# Designing a minibinder against a ribosomal protein L23/L25 domain

The target is a ribosomal protein L23/L25 N-terminal domain-containing protein from Boreoeutheria.

Target sequence: VQKKEDATSPNSDGPPKTLRLRRQPKISSKERPRRNQLGHSAIIKFPLTTESAMKKIEDNNTLVFIVDVKANKHQIKQALKKLYDIDVAKVNTSIRPDGEKEAYVRLAPDYDALDVANKIGII

Starting binder: SKEEIRIKIYKLRIMLSRLERKEEMLEREKRGNDEEIESMIEYVRSLKRIARRRIRRLERMLQ

Co-folded model of the target and the binder:
């Protein structure tokens, strides 16, 4: 048997895995490097859509997210600033009986929670 | 301040239009039982309801 095809899969020229997937952890971040913050989307999982959560958007300038249980308030604040470019006035967290962590994120007065929630929903 | 209220209503109507388009996109991408897309659709619908309520409150202030 002989297949001496160029041995390698020549048809895989496009993106050689050598693109080093770990290529640049975006370290070339032009603005400022944020190590450990590269998994910001992993910290912020998804916004809650319960009636009480939506009421906080409407009445309290507050967004409610499910976040990584291991994330502390500072990490949540930084993740939101990086992902959505918003300034957070205060973060309160609570752990649900099922083990998930909820983050209640009150925005600075310059930001409207509905506008920010809309930005998040479009993404 | 009535002019400020009108500007707020205008911005909310633009927001509603964008949310409607996002909802349509998500419905087209939904296949089977994609729970993540369904959750996002519900989120978008909730935001539309809030925006509509805010518009109604602002319209009452103009009267």
């Amino acid at each position: 048997v002989q297949k001496k095809e160029d041995a390698t899969s020549p048809n895989s020229d496009g993106p050689p895995k050598t693109l080093r997937l770990r290529r640049q952890p975006k370290i070339s971040s032009k603005e400022r490097p944020r190590r450990n913050q590269l998994g910001h989307s992993a910290i912020i999982k998804f916004p809650l859509t319960t009636e009480s959560a939506m009421k906080k958007i409407e009445d309290n300038n507050t967004l409610v997210f499910i976040v990584d249980v291991k994330a502390n308030k500072h990490q949540i604040k930084q993740a939101l600033k990086k992902l959505y470019d918003i300034d957070v006035a205060k973060v309160n967290t609570s752990i649900r009986p099922d083990g998930e962590k909820e983050a209640y994120v009150r925005l600075a007065p310059d930001y409207d929670a509905l506008d920010v929630a809309n930005k998040i929903g479009i993404i | 301040s009535k002019e400020e209220i009108r500007i707020k209503i205008y911005k909310l109507r633009i927001m509603l239009s964008r949310l409607e388009r996002k909802e349509e996109m998500l419905e087209r991408e939904k296949r089977g039982n994609d729970e993540e897309i369904e959750s996002m659709i519900e989120y978008v619908r909730s935001l539309k309801r809030i925006a509509r309520r805010r518009i109604r409150r602002l319209e009452r202030m103009l009267q």

All structures here are computer models, and the effects on binding are predicted from them rather than measured.

## Step 1: Tyrosine 43 to glutamate

Tyr43, on the binder's second helix, rests against the target's Pro47, Thr49, Met54, Ala117 and Gly121. With glutamate there, the design is expected to be a much weaker binder. It has no reliable modelled pose, probably because a charged carboxylate suits this largely nonpolar patch poorly.

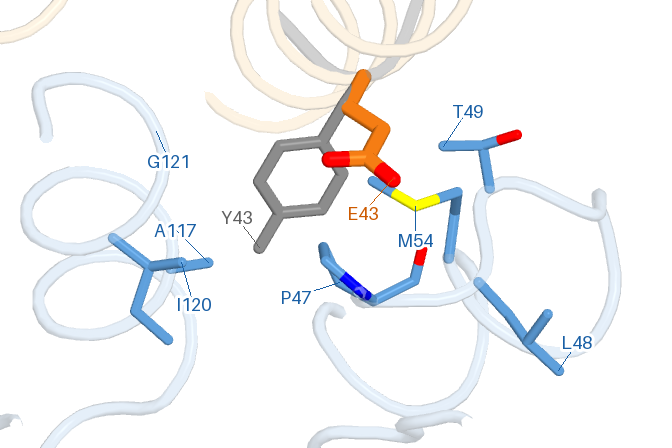
Tyrosine 43 to glutamate, overlaid on the parent's pose near target Pro47, Met54 and Ala117, with the old side chain gray, the new one orange and target residues blue. Only one of the repeated predictions is pictured each time, with dashes for its possible hydrogen bonds; a bond that most other predictions lack is treated as absent in the text.

## Step 2: Tyrosine 43 to arginine

The same tyrosine, with the same contacts, now gives way to a positive charge. A much weaker binder is expected, again without a dependable pose. Since both charges fare badly, the patch seems to favor an uncharged ring.

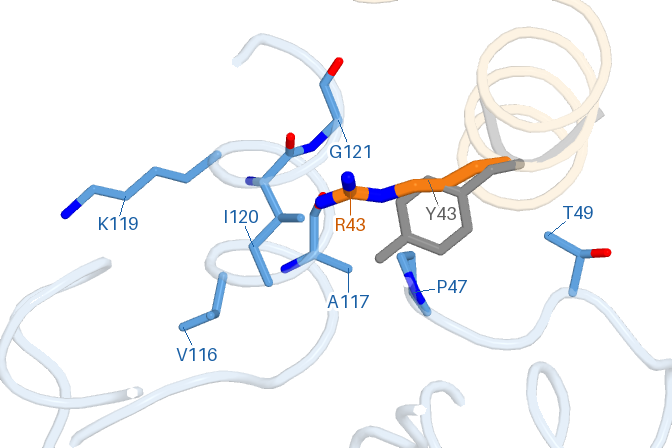
Tyrosine 43 to arginine, overlaid on the parent's pose near target Pro47, Thr49 and Ala117.

## Step 3: Leucine 19 to valine, methionine 40 to phenylalanine, alanine 51 to arginine

Leu19, on the binder's first helix, lies against target Asn118, while Met40 and Ala51 on the second only graze target Gly121 and Leu114. This variant is expected to be a far weaker binder, and it cannot be placed with confidence. Arginine might crowd Leu114, but the three effects cannot be separated.

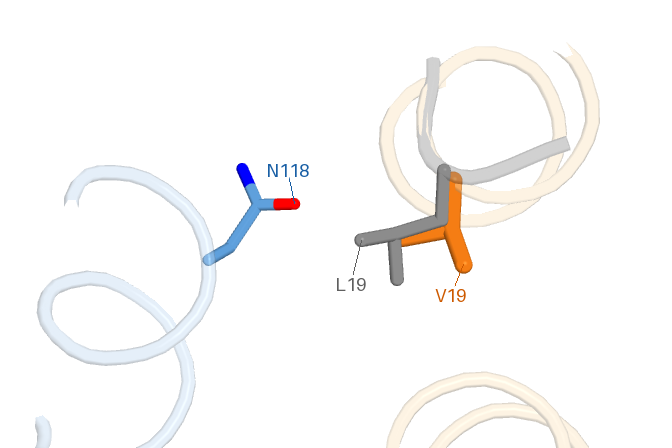
Leucine 19 to valine, overlaid on the parent's pose beside target Asn118.

## Step 4: Glutamate 42 to tyrosine, arginine 54 to methionine, arginine 57 to glutamate

Binder Glu42 brushes target Thr49. Binder Arg54 forms a salt bridge with Asp112 and leans on Leu114, and Arg57 pairs with target Glu58. The expected result is a much weaker binder, with no trustworthy pose. Likely causes are the removal of those charge pairs and a new negative charge facing Glu58.

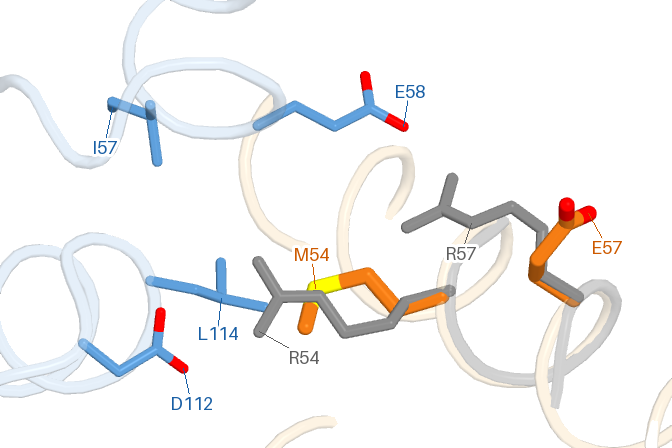
Arginine 54 to methionine and arginine 57 to glutamate, overlaid on the parent's pose near target Glu58, Asp112 and Leu114.

## Step 5: Methionine 40 to arginine, tyrosine 43 to leucine

Binder Met40 just reaches target Gly121, and Tyr43 covers the patch around Pro47 and Met54. The pair is expected to give a weaker binder, and its placement is uncertain. Leucine is nonpolar but may be too small to replace the ring, although Arg40 could also be responsible.

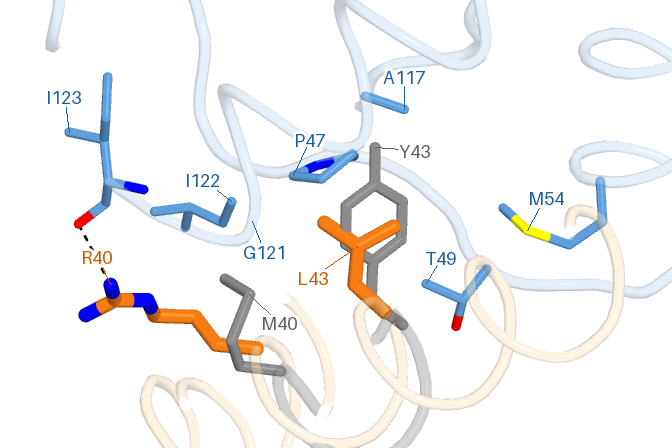
Tyrosine 43 to leucine and methionine 40 to arginine, near target Pro47, Met54 and Gly121.

## Step 6: Tyrosine 43 to tryptophan, arginine 52 to glutamine

Binder Tyr43 still covers that patch, whereas Arg52 has no lasting contact with the target. This design is expected to be a stronger binder and becomes the parent sequence. Trp43 lies against Pro47, Thr49, Met54 and Ala117, though not Gly121, and Gln52 stays clear. The broader ring plausibly fills the site better, but tryptophan is not tested alone.

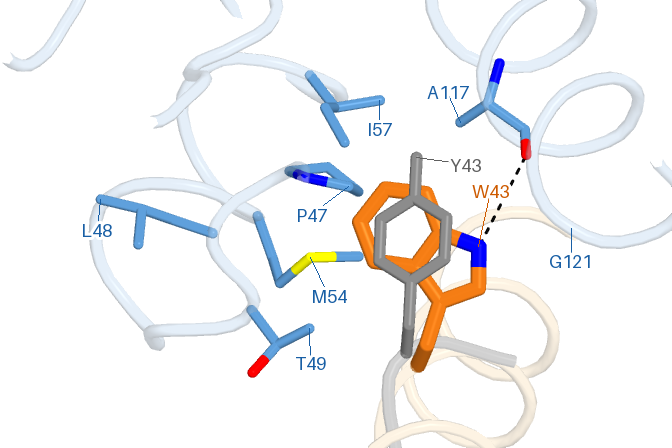
Tyrosine 43 to tryptophan, among target Pro47, Thr49, Met54 and Ala117.

## Step 7: Glutamate 3 to arginine, serine 39 to methionine

Binder Glu3 makes no steady target contact, and Ser39 skims target Thr49. A stronger binder is expected, so both substitutions are kept. Neither new side chain holds a contact at this stage, although Trp43 now reaches target Ile120. The contacts offer little explanation for the gain.

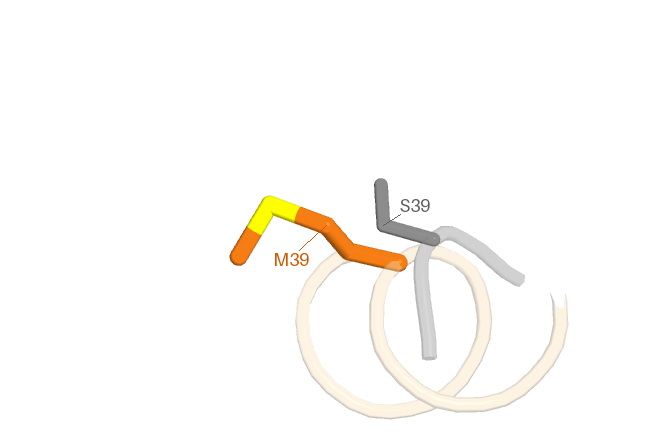
Serine 39 to methionine, with no target residue close enough to draw.

## Step 8: Serine 46 to glycine

Binder Ser46 sits against target Met54. The glycine version is expected to be a stronger binder and takes over as the parent sequence. Gly46 hardly meets Met54, and Trp43 loses Ile120. Glycine usually destabilizes a helix, but removing the side chain may let this one settle closer to the target.

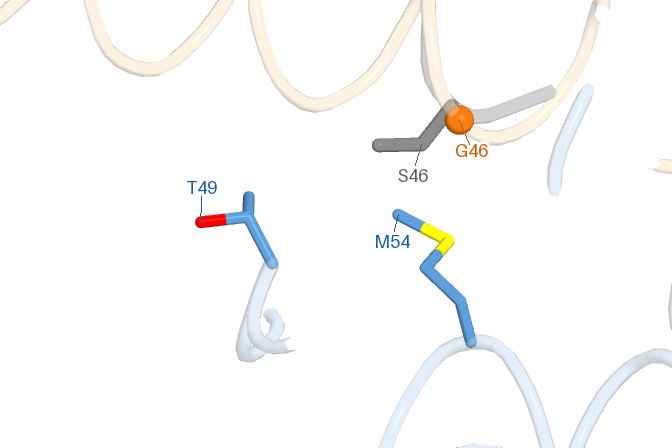
Serine 46 to glycine, near target Thr49 and Met54.

## Step 9: Isoleucine 14 to arginine, glutamate 24 to arginine

Both positions are on the binder's first helix, and neither engages the target. The variant is expected to bind about as well as the parent sequence, which is retained. The new arginines also make no steady contact, so extra positive charge here seems to add little.

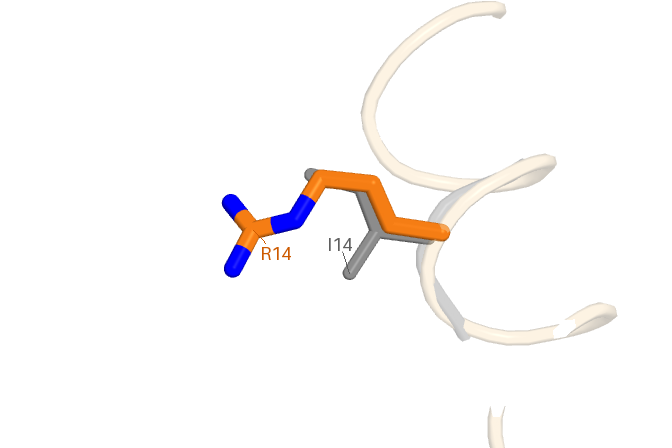
Isoleucine 14 to arginine, with no target residue within drawing range.

## Step 10: Isoleucine 50 to glutamine, arginine 53 to lysine

Binder Ile50 nestles among target Met54, Ile57, Glu58 and Leu114, and Arg53 forms a salt bridge with Glu58. The design is expected to be a much weaker binder, and no reliable pose emerges. Lysine preserves the charge, so the likelier cause is a polar amide in a mostly hydrophobic site.

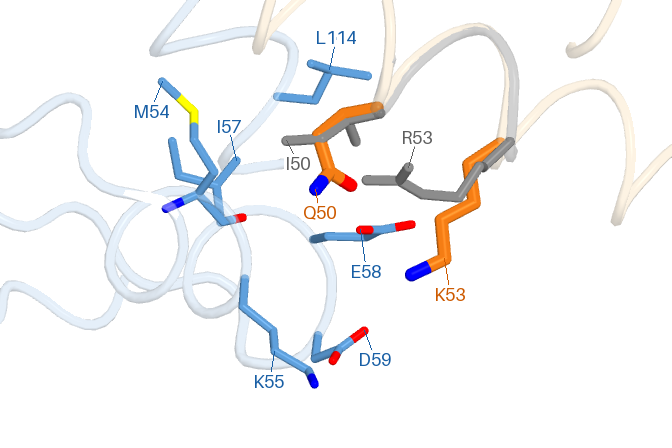
Isoleucine 50 to glutamine and arginine 53 to lysine, overlaid on the parent's pose near target Met54, Ile57, Glu58 and Leu114.

## Step 11: Leucine 19 to isoleucine, lysine 22 to phenylalanine, leucine 47 to histidine

In the parent sequence, Leu19 grazes target Asn118, Lys22 grazes Gly121 and Ile122, and Leu47 presses against Leu114 and Ala117. A far weaker binder is expected, with no convincing placement. Polar histidine against that nonpolar surface is a reasonable suspect, though the other substitutions may contribute.

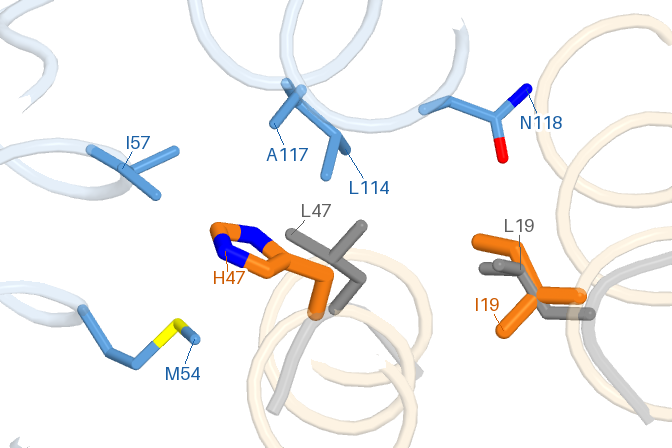
Leucine 47 to histidine and leucine 19 to isoleucine, overlaid on the parent's pose near target Leu114, Ala117 and Asn118.

## Step 12: Leucine 47 to alanine, isoleucine 50 to leucine

These binder residues together cover target Met54, Ile57, Glu58, Leu114 and Ala117. The variant is expected to be a much weaker binder. Ala47 meets Ile123 instead of its former partners, and Leu50 keeps only Glu58 and Leu114. Binder Trp43 loses its packing and backbone hydrogen bond with Ala117, and Met15 loses Asp115.

New hydrogen bonds from binder Arg18 to Asn118 and the Ile123 backbone do not compensate. The binder appears to shift, suggesting that side-chain shape matters here as well as hydrophobicity.

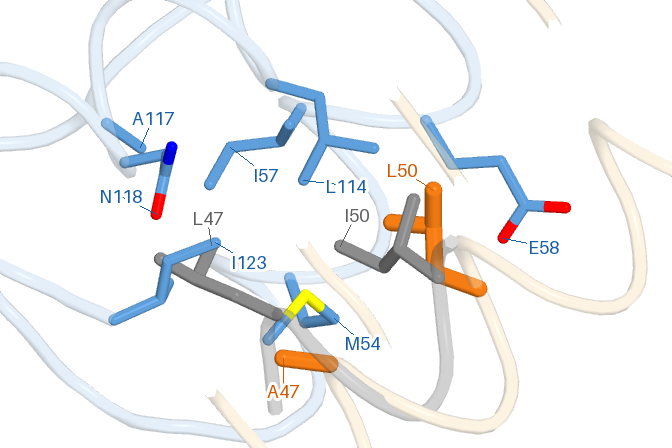
Isoleucine 50 to leucine and leucine 47 to alanine, near target Met54, Leu114, Ala117 and Ile123.

## Step 13: Glutamate 42 to leucine, arginine 53 to lysine, arginine 54 to glutamine

Binder Glu42 lightly touches target Thr49 and Met54. Arg53 pairs with Glu58, while Arg54 pairs with Asp112 and rests on Leu114. Together the substitutions are expected to make a much weaker binder. Leu42 lies against Thr49 and Lys53 keeps the Glu58 salt bridge, but Gln54 loses Asp112 and only brushes Leu114. That makes position 54 the most likely cause.

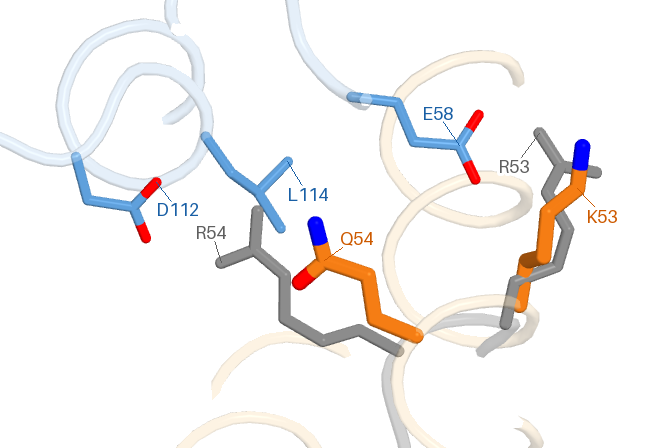
Arginine 54 to glutamine and arginine 53 to lysine, near target Glu58, Asp112 and Leu114.

## Step 14: Leucine 19 to methionine, arginine 54 to tyrosine

Binder Leu19 has only a glancing contact with target Asn118, and Arg54 engages Asp112 and Leu114. The outcome is expected to be a weaker binder. Met19 settles against Asn118 as binder Met15 loses it. Tyr54 lies against Glu58 and Leu114 and hydrogen-bonds to the Glu58 backbone, which may only partly replace the Asp112 salt bridge.

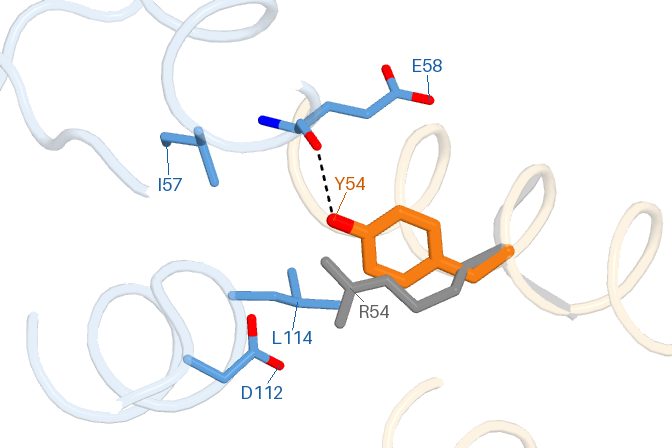
Arginine 54 to tyrosine, near target Glu58, Asp112 and Leu114.

## Step 15: Glutamate 42 to glutamine, tryptophan 43 to isoleucine, arginine 53 to histidine

Binder Glu42 skims target Thr49 and Met54, and Arg53 pairs with Glu58. Trp43 now spans target Pro47, Leu48, Thr49, Met54, Ile57 and Ala117, and hydrogen-bonds to the Ala117 backbone. A far weaker binder is expected, without a dependable pose. Isoleucine lacks both the ring and its hydrogen-bond donor, and mostly neutral histidine is probably a poor partner for Glu58.

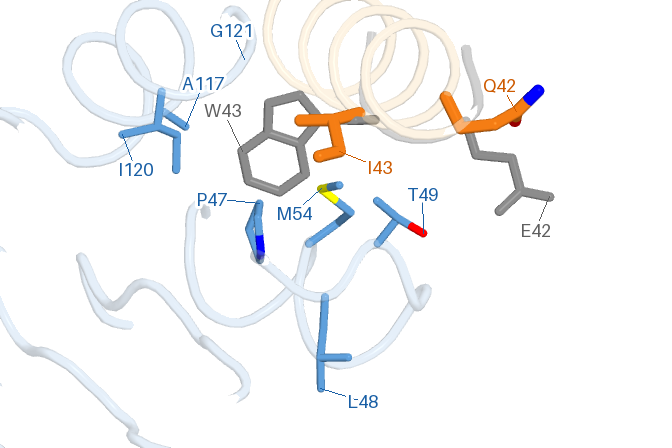
Tryptophan 43 to isoleucine and glutamate 42 to glutamine, near target Pro47, Thr49, Met54 and Ala117.

## Step 16: Arginine 18 to glutamate, glutamate 42 to arginine, valine 44 to threonine

Binder Arg18 and Val44 have no steady target contacts, and Glu42 only skims Thr49 and Met54. This combination is expected to be a stronger binder and is kept. Arg42 hydrogen-bonds to target Thr49, Glu18 grazes Asn118, and Thr44 stays clear. The hydrogen bond is a plausible source of the gain, though its effect is not isolated.

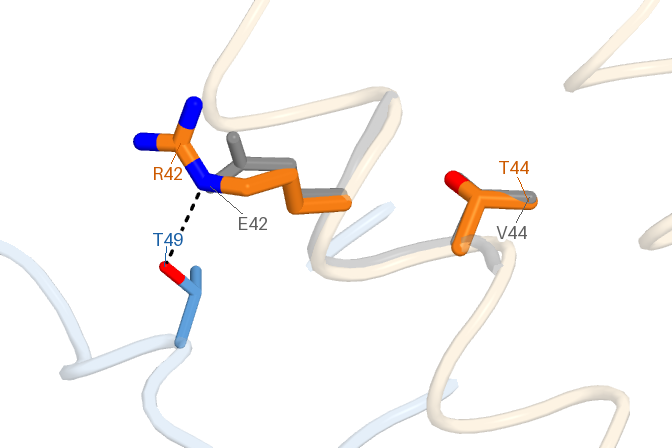
Glutamate 42 to arginine and valine 44 to threonine, with target Thr49 drawn.

## The best design and what the target favors

The best design combines steps 6, 7, 8 and 16. It has a confidently modelled interface and is expected to be a much stronger binder than the starting sequence.

Final binder: SKREIRIKIYKLRIMLSELERKEEMLEREKRGNDEEIEMMIRWTRGLKRIAQRRIRRLERMLQ

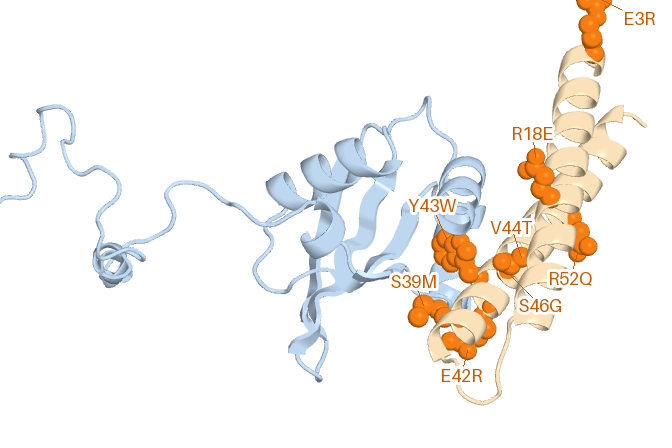
The final complex, with the target pale blue, the binder pale orange and side chains that differ from the start as orange spheres.

The predictions favor a hydrophobic center on the binder's second helix. Position 43 suits a large aromatic, preferably tryptophan, covering target Pro47, Thr49, Met54, Ile57 and Ala117 and hydrogen-bonding to the Ala117 backbone. Leu47 fits against Leu114 and Ala117, Ile50 fits among Met54, Ile57 and Leu114, and glycine is favored over serine at 46.

Beside that center, the models favor positive charge, with binder Arg54 facing Asp112 and Arg53 and Arg57 facing Glu58. In the final model, binder Arg42 also hydrogen-bonds to Thr49, Met39 reaches Phe46, Lys22 rests on Ile122, and Met15 lies against Leu114, Asp115 and Asn118.

The predictions argue against charged or smaller aliphatic residues at 43, polar or reshaped side chains at 47 and 50, and loss of the positive charge at 54. Only the charged substitutions at 43 and the glycine at 46 are tested alone, so the other preferences are inferred from combinations and contacts.